Fitting a nanobody to ribosomal protein uL22

The surface this nanobody covers on uL22, a large ribosomal subunit protein from Phycisphaerae, is a mostly helical patch with exposed nonpolar side chains next to a loop rich in lysine and arginine. Every structure and outcome here is a computed prediction, untested by experiment.

The target sequence: MPYTNVHRGARISPTKVRPVMDLIRSKPIDQADSILRMCKRRAAVYILRALDAARENARSAGDLTSDQMRRLVVSDARVDSGPTMKRFQPKDRGRAHAIKKRTSHITIAVDVK

The starting nanobody: EVQLVESGGGLVQPGGSLRLSCAASGRIDDSYILGWYRQAPGKGRELVAGILPALSVTGYADSVKGRFTISRDNAKNTLYLQMNSLRPEDTAVYYCAFLYVGSEDDDDDEYDYWGQGTLVTVSS

This is the structural model for those sequences.
């Protein structure tokens, strides 16, 4: 039974999240943790929080032995597009430009393999 | 500053093989994910394969796992993608990218490098 966490509305574009997600998918959770901590990009911060929450959901459920907890892998690592927001940001010596800020819904699931 | 130039694309029949190369014109430190992306007509750009050299970790999209192999040659400063058992759905423009992962700043795209792309067509 997979243990899932979804972080909705992360203030980051899905295109920046997907490369890191693809590196951790199907990896043992301890290896995924190491990858995310080495990747200091903002995407890794959001993903690490979702990974930690999924691991804690597995621990709190109480259905797994310590050996099974050690054997958790990232069974799903998925990003979906969230709402796009229009912002104005200073540029060119104080002139504002309209920009689009994309958001993401980050899903991490862990399961025993 | 680093420039990336892809090569090796072309027309190939289903079941065939191609090897993509990405030559880099400068040195980077271990704070990058080195990767191949592709964009099929009418679709978004997706990661195909990536390497994080600092941890010797590779990752693959599920659709190419077992068929594609990413590798690099540090001496030649070149990233490779070996593509075997090609299918029509692998048809896309393939891009080499070095994505910076050494900072948590919001503007980290500023340090990313992208190639111009090389077309791969898989058709009878």
């Amino acid at each position: 039974m997979p243990y899932t966490n979804v972080h909705r509305g992360a203030r980051i574009s899905p295109t920046k999240v997907r490369p890191v997600m693809d590196l951790i998918r199907s990896k043992p959770i301890d290896q995924a943790d190491s990858i995310l901590r080495m990747c200091k990009r903002r995407a890794a911060v959001y993903i690490l929080r979702a990974l930690d929450a999924a691991r804690e959901n597995a621990r709190s459920a109480g259905d797994l032995t310590s050996d099974q907890m050690r054997r958790l892998v990232v069974s799903d690592a998925r990003v979906d597009s969230g709402p796009t927001m229009k912002r104005f940001q200073p540029k060119d010596r104080g002139r504002a430009h309209a920009i689009k800020k994309r958001t993401s819904h980050i899903t991490i699931a862990v399961d025993v393999k | 500053e680093v420039q990336l130039v892809e090569s090796g694309g072309g027309l190939v029949q289903p079941g065939g093989s191609l090897r993509l190369s990405c030559a880099a014109s400068g040195r980077i430190d271990d704070s990058y994910i080195l990767g191949w992306y592709r964009q099929a007509p009418g679709k978004g750009r997706e990661l195909v394969a990536g390497i994080l050299p600092a941890l010797s970790v590779t990752g693959y999209a599920d659709s190419v796992k077992g068929r594609f192999t990413i590798s690099r040659d540090n001496a030649k400063n070149t990233l490779y993608l070996q593509m075997n058992s090609l299918r029509p759905e692998d048809t896309a423009v393939y891009y080499c990218a070095f994505l910076y992962v050494g900072s948590e700043d919001d503007d980290d795209d500023e340090y990313d490098y992208w190639g111009q792309g090389t077309l791969v067509t898989v058709s009878s």

Residues are numbered sequentially along each chain, not by an antibody scheme. At the start, the binder's I33, A54, L55 and V57 cover the target's L23, I35 and M38, while CDR3 runs along target residues C39 to R42 and forms salt bridges with K16, R41 and R42. Each design mutates the parent sequence, meaning the best so far, and is compared with it.

The first design combines G50V in CDR2 with D109G in CDR3 and is predicted to improve binding. Glycine 50 only grazed the target's L23, whereas valine rests against both D22 and L23, plausibly filling a gap. Position 109 gives up its salt bridge to the target's K16, but the binder's D108 takes it over. Both mutations enter the parent sequence.

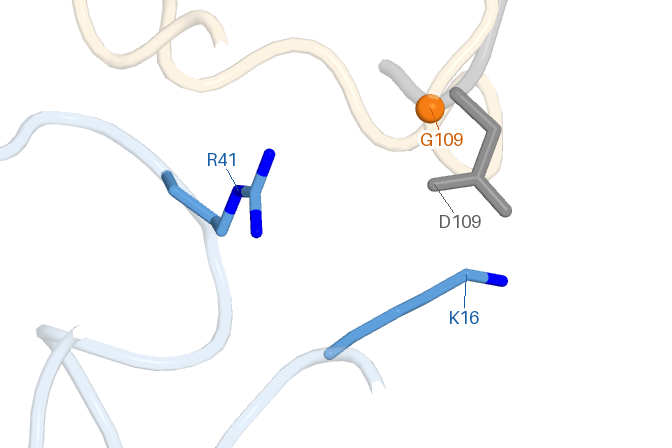
D109G near the target's K16 and R41, with the old side chain in gray, the new one in orange and target residues in blue. Here and below, any dashes link polar atoms that lie close in one sampled model; some don't hold up in repeat predictions, and the text doesn't count them.

L52D with L99G is expected to hurt badly, and no reliable binding pose emerges. These leucines, in CDR2 and CDR3, lay against the target's L23 and P19 respectively. Putting a charge on one nonpolar contact and deleting the other could each be costly.

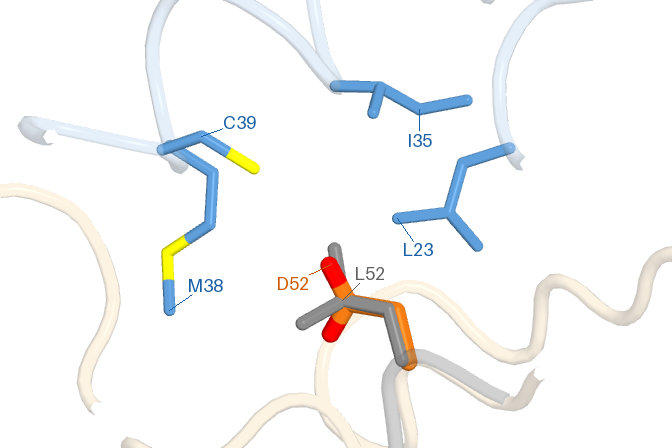
L52D overlaid on the parent's pose, with target residues L23, I35, M38 and C39.

Y100V, alone in CDR3, is predicted to help. Both residues hydrogen bond to the target's R41 through their backbone, so that contact needs no aromatic ring. Nearby, the binder's V101 leaves C39 and exchanges its backbone bond to K40 for packing there, while E104 stops packing on K40. The binder's L52 reaches I35, and D107 pairs with the target's K101. These shifts offer no single clear cause. V100 is carried forward.

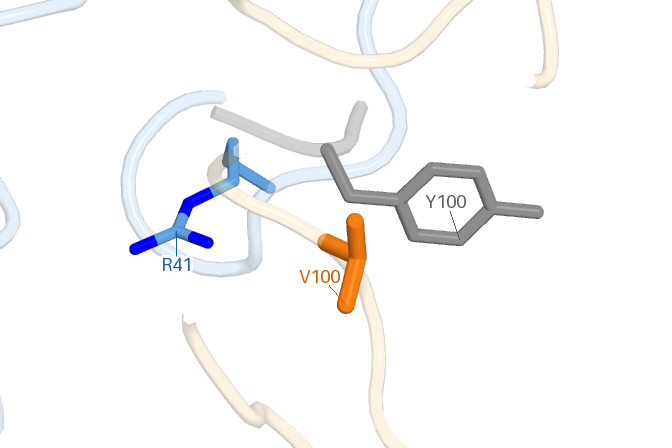
Y100V beside the target's R41.

Pairing L52F with D108Y is predicted to impair binding severely, leaving the pose uncertain. In this parent, L52 nestles among the target's L23, I35 and M38, where a rigid ring may not fit. D108 has no stable contact by now, although replacing it could still disturb CDR3.

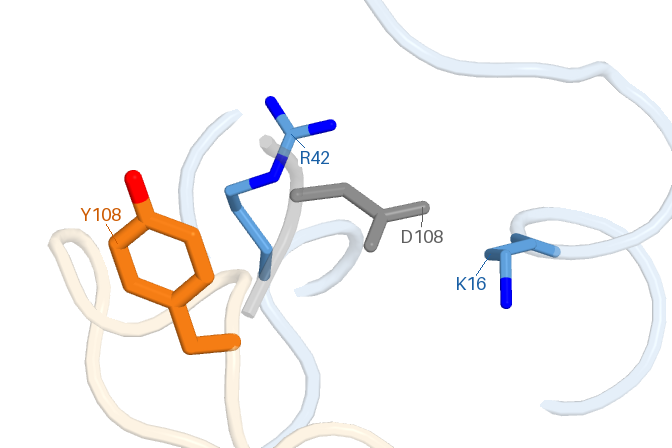
D108Y overlaid on the parent's pose, with target residues K16 and R42.

A large loss is also expected from L52Y with L99V, again without a dependable pose. Tyrosine brings bulk and a hydroxyl to the same nonpolar site, and valine shortens a side chain that touched the target's P19 and R41. Either could be responsible.

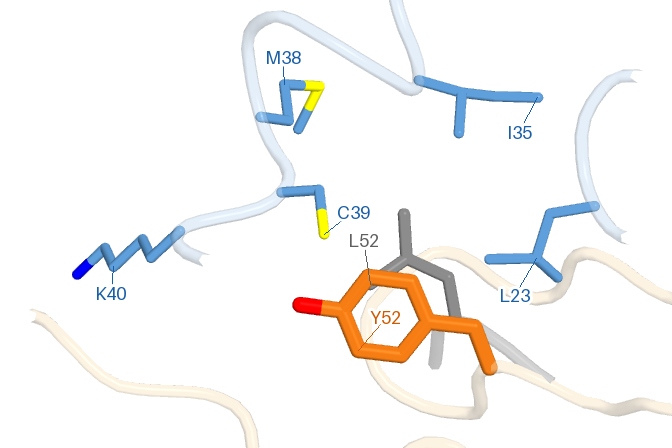
L52Y among the target's L23, I35, M38, C39 and K40.

The next design carries G59T, L99I and V100I, and is predicted to hurt considerably. Where glycine in CDR2 hardly made contact, threonine hydrogen bonds to the target's K27 and to the backbone of D22 and L23. I100 keeps the bond to R41, but I99 touches only P19. Among other shifts, the binder's I33, L52 and L55 lose C39, I35 and S34 respectively. The new hydrogen bonds apparently fail to make up for the altered packing.

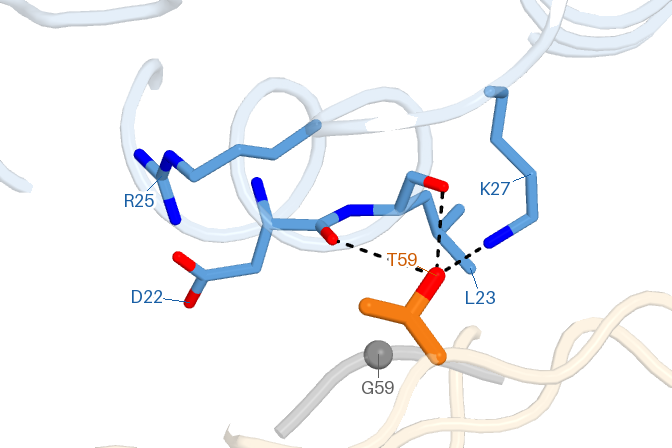
G59T with target residues D22, L23, R25 and K27.

With I33D and V101D, binding is expected to suffer greatly, and the binder has no convincing placement. I33 in CDR1 covered the target's L23 and C39, and V101 lay against K40. An acid beside a lysine sounds attractive, but burying carboxylates where hydrocarbon used to sit probably costs more than it returns.

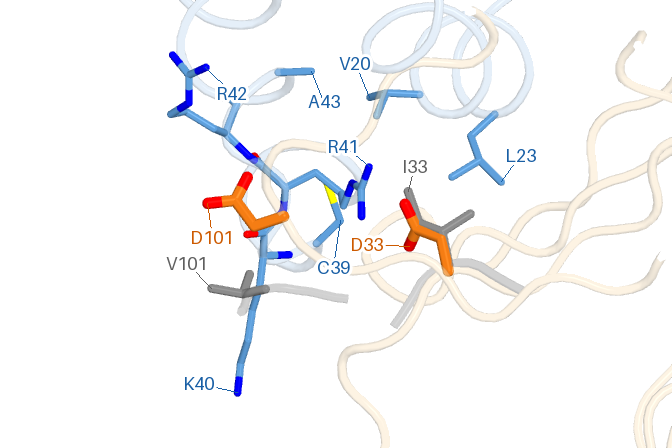
I33D and V101D overlaid on the parent's pose, with target residues including L23, C39, K40 and R41.

L55E by itself is predicted to impair binding sharply, with no trustworthy pose. This CDR2 leucine covered the target's S34, I35 and M38, none of which can balance a negative charge. Here the loss belongs to one mutation, suggesting that the position needs a nonpolar side chain.

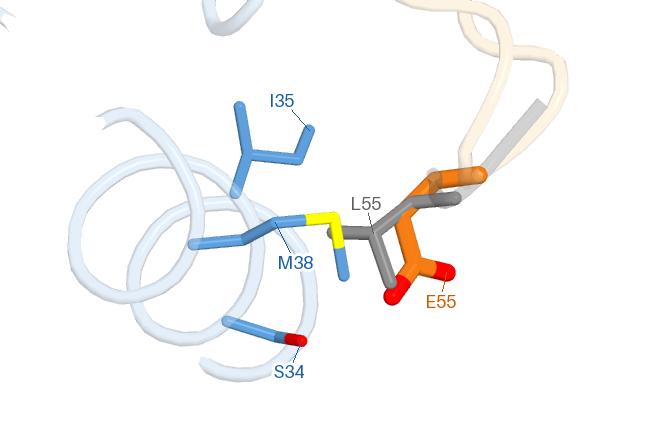
L55E beside the target's S34, I35 and M38.

D29Y with L55A is expected to hurt. In CDR1, D29 only brushed the target's K40, and tyrosine finds no lasting partner. Alanine 55 retains M38 but no longer reaches S34 or I35, and the binder's L52 and A54 lose contacts too. This fits the idea that leucine's size matters along with its nonpolar character, though D29Y may contribute.

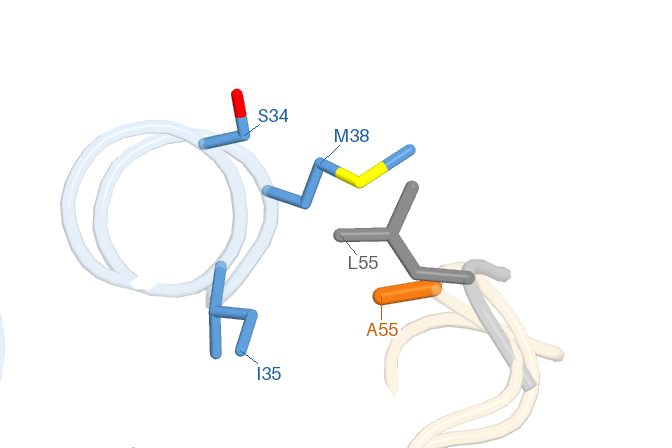
L55A beside the target's S34, I35 and M38.

For S31T, V50D and L99I together, the prediction is much weaker binding and an unresolved pose. S31 in CDR1 touched the target's K40, and L99 touched P19 and R41. V50D is the most obvious suspect, since it places an acid against P19, L23 and the like-charged D22, but it is not tested alone.

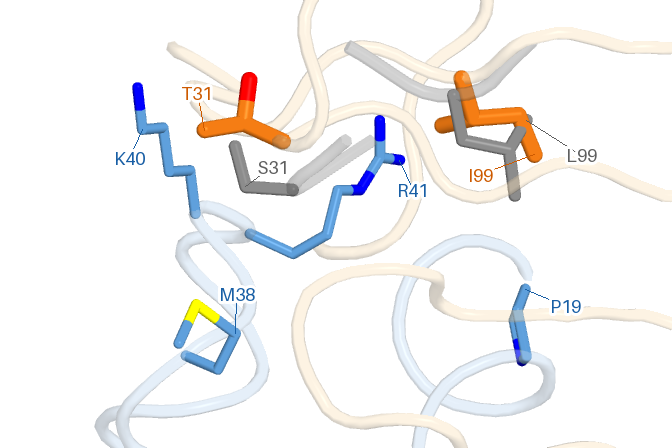
S31T and L99I overlaid on the parent's pose, with target residues P19, M38, K40 and R41.

Combining I33Y, G59H and V101Q is predicted to do substantial harm, and no pose can be trusted. Tyrosine and histidine both add rings near the target's L23, where isoleucine fitted and glycine scarcely touched. Glutamine makes the contact with K40 more polar. Crowding is a plausible explanation.

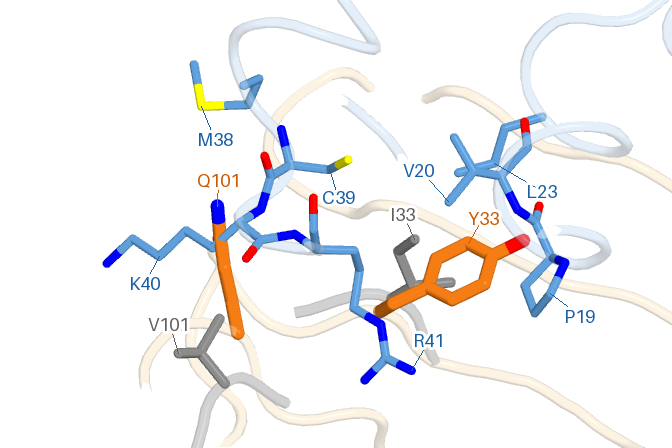
I33Y and V101Q overlaid on the parent's pose, with target residues including L23, C39, K40 and R41.

I51F and V57I, both in CDR2, are expected to impair binding heavily. Position 51 goes from skimming the target's L23 to no steady contact, while I57 adds L23 to its existing contact with I35. However, the binder's L52 loses I35 and M38, and L55 loses S34. The extra bulk may push the loop out of its fit.

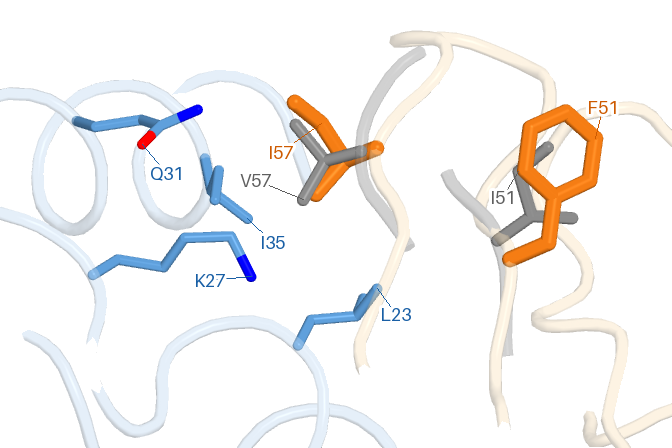
V57I and I51F with target residues L23, K27, Q31 and I35.

V50A, L52A and D107E are predicted to hurt a great deal, leaving no credible pose. The alanines trim side chains that together covered the target's P19, D22, L23, I35 and M38, probably hollowing out the interface. D107E lengthens the acid that paired with the target's K101, and its own effect is unknown.

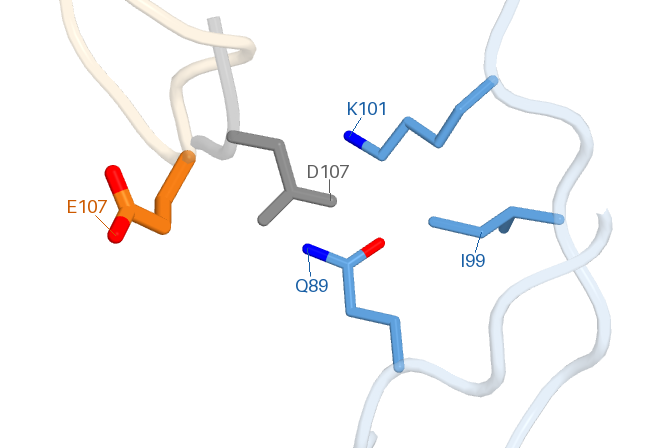
D107E overlaid on the parent's pose, with target residues Q89, I99 and K101.

Three CDR3 mutations, G102A, E104L and E110D, are expected to help. Position 102 has no stable contact before or after, and position 104 goes from none to a light touch on the target's R42. D110 keeps glutamate's packing and salt bridge with R41, and trades a hydrogen bond to the R42 backbone for one from its own backbone to K16. The binder's D107 loses its salt bridge. The contacts do not single out a cause, and all three mutations join the parent sequence.

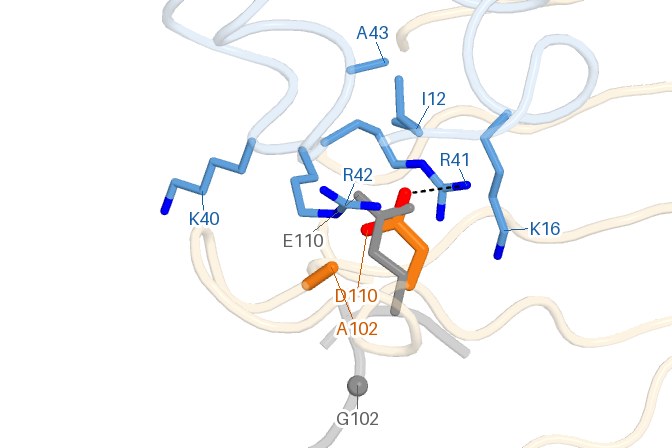
E110D and G102A with target residues including K16, K40, R41 and R42.

D106G with G109H is predicted to improve binding. D106 had a backbone hydrogen bond to the target's R42, yet neither new residue makes a steady contact, and the binder's L52 loses a contact with C39. The contacts do not explain the gain, which might come from the shape or charge of CDR3. Both mutations are kept.

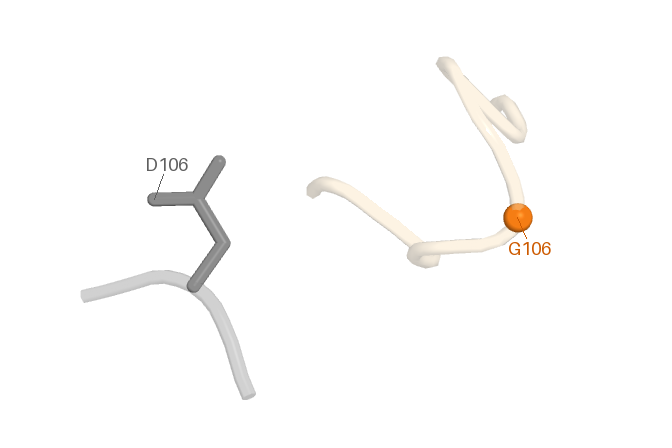
D106G, with the previous binder overlaid on the new pose and no target residue close enough to draw.

V50N with V101L is expected to hurt markedly, and the pose moves. Polar N50 keeps the target's L23 but loses P19 and D22. L101 forms a backbone hydrogen bond with K40 in place of valine's packing on K40 and R41. The binder's L47 also leaves P19, and D110 loses its salt bridge to R41, so both sides of the interface appear to loosen.

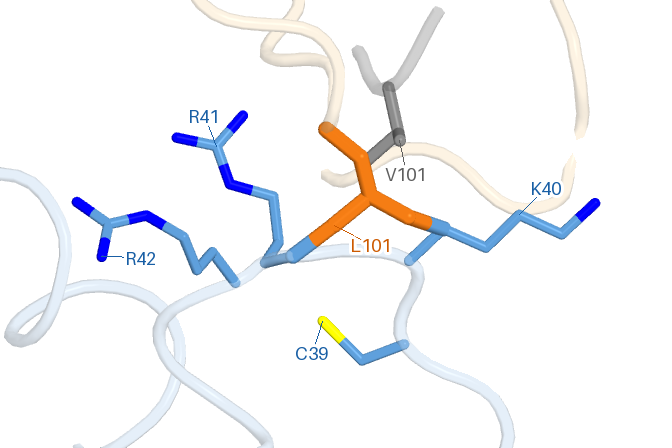
V101L beside the target's C39, K40, R41 and R42.

The best design is therefore the one that added D106G and G109H, predicted to bind far better than the start. Overall it carries G50V, Y100V, G102A, E104L, D106G, D109H and E110D, and its modelled interface is confident.

Its sequence: EVQLVESGGGLVQPGGSLRLSCAASGRIDDSYILGWYRQAPGKGRELVAVILPALSVTGYADSVKGRFTISRDNAKNTLYLQMNSLRPEDTAVYYCAFLVVASLDGDDHDYDYWGQGTLVTVSS

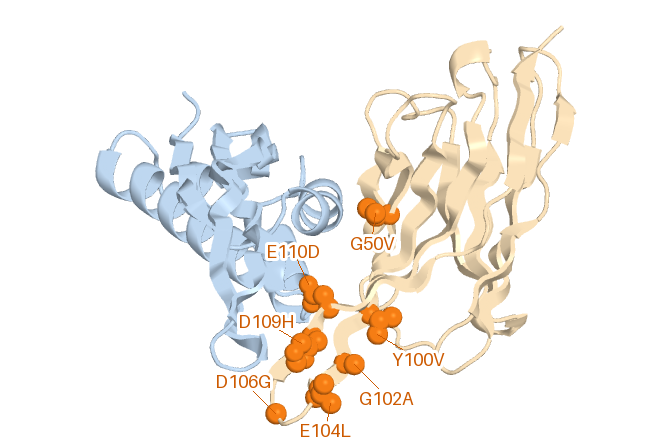
The final complex, with the target in pale blue, the binder in pale orange and side chains that differ from the start as orange spheres.

The predictions favor medium-sized aliphatic side chains over the target's P19, L23, I35 and M38, supplied by the binder's I33, L47, V50, L52, L55, V57 and L99. Designs that put charges or rings into this group, or trimmed it, all fare worse, although only L55E is tested alone.

On the basic side, the predictions favor CDR3 gripping the target's R41 with packing from L99 and V101, backbone hydrogen bonds from V100 and Y111, and salt bridges from D110 and D112, the latter also reaching K16. Valine is preferred to tyrosine at position 100, and the binder's acids at 104, 106 and 109 appear dispensable. The changes to avoid are charge on the nonpolar patch, extra bulk in CDR2, and new hydrogen bonds that come at the expense of packing.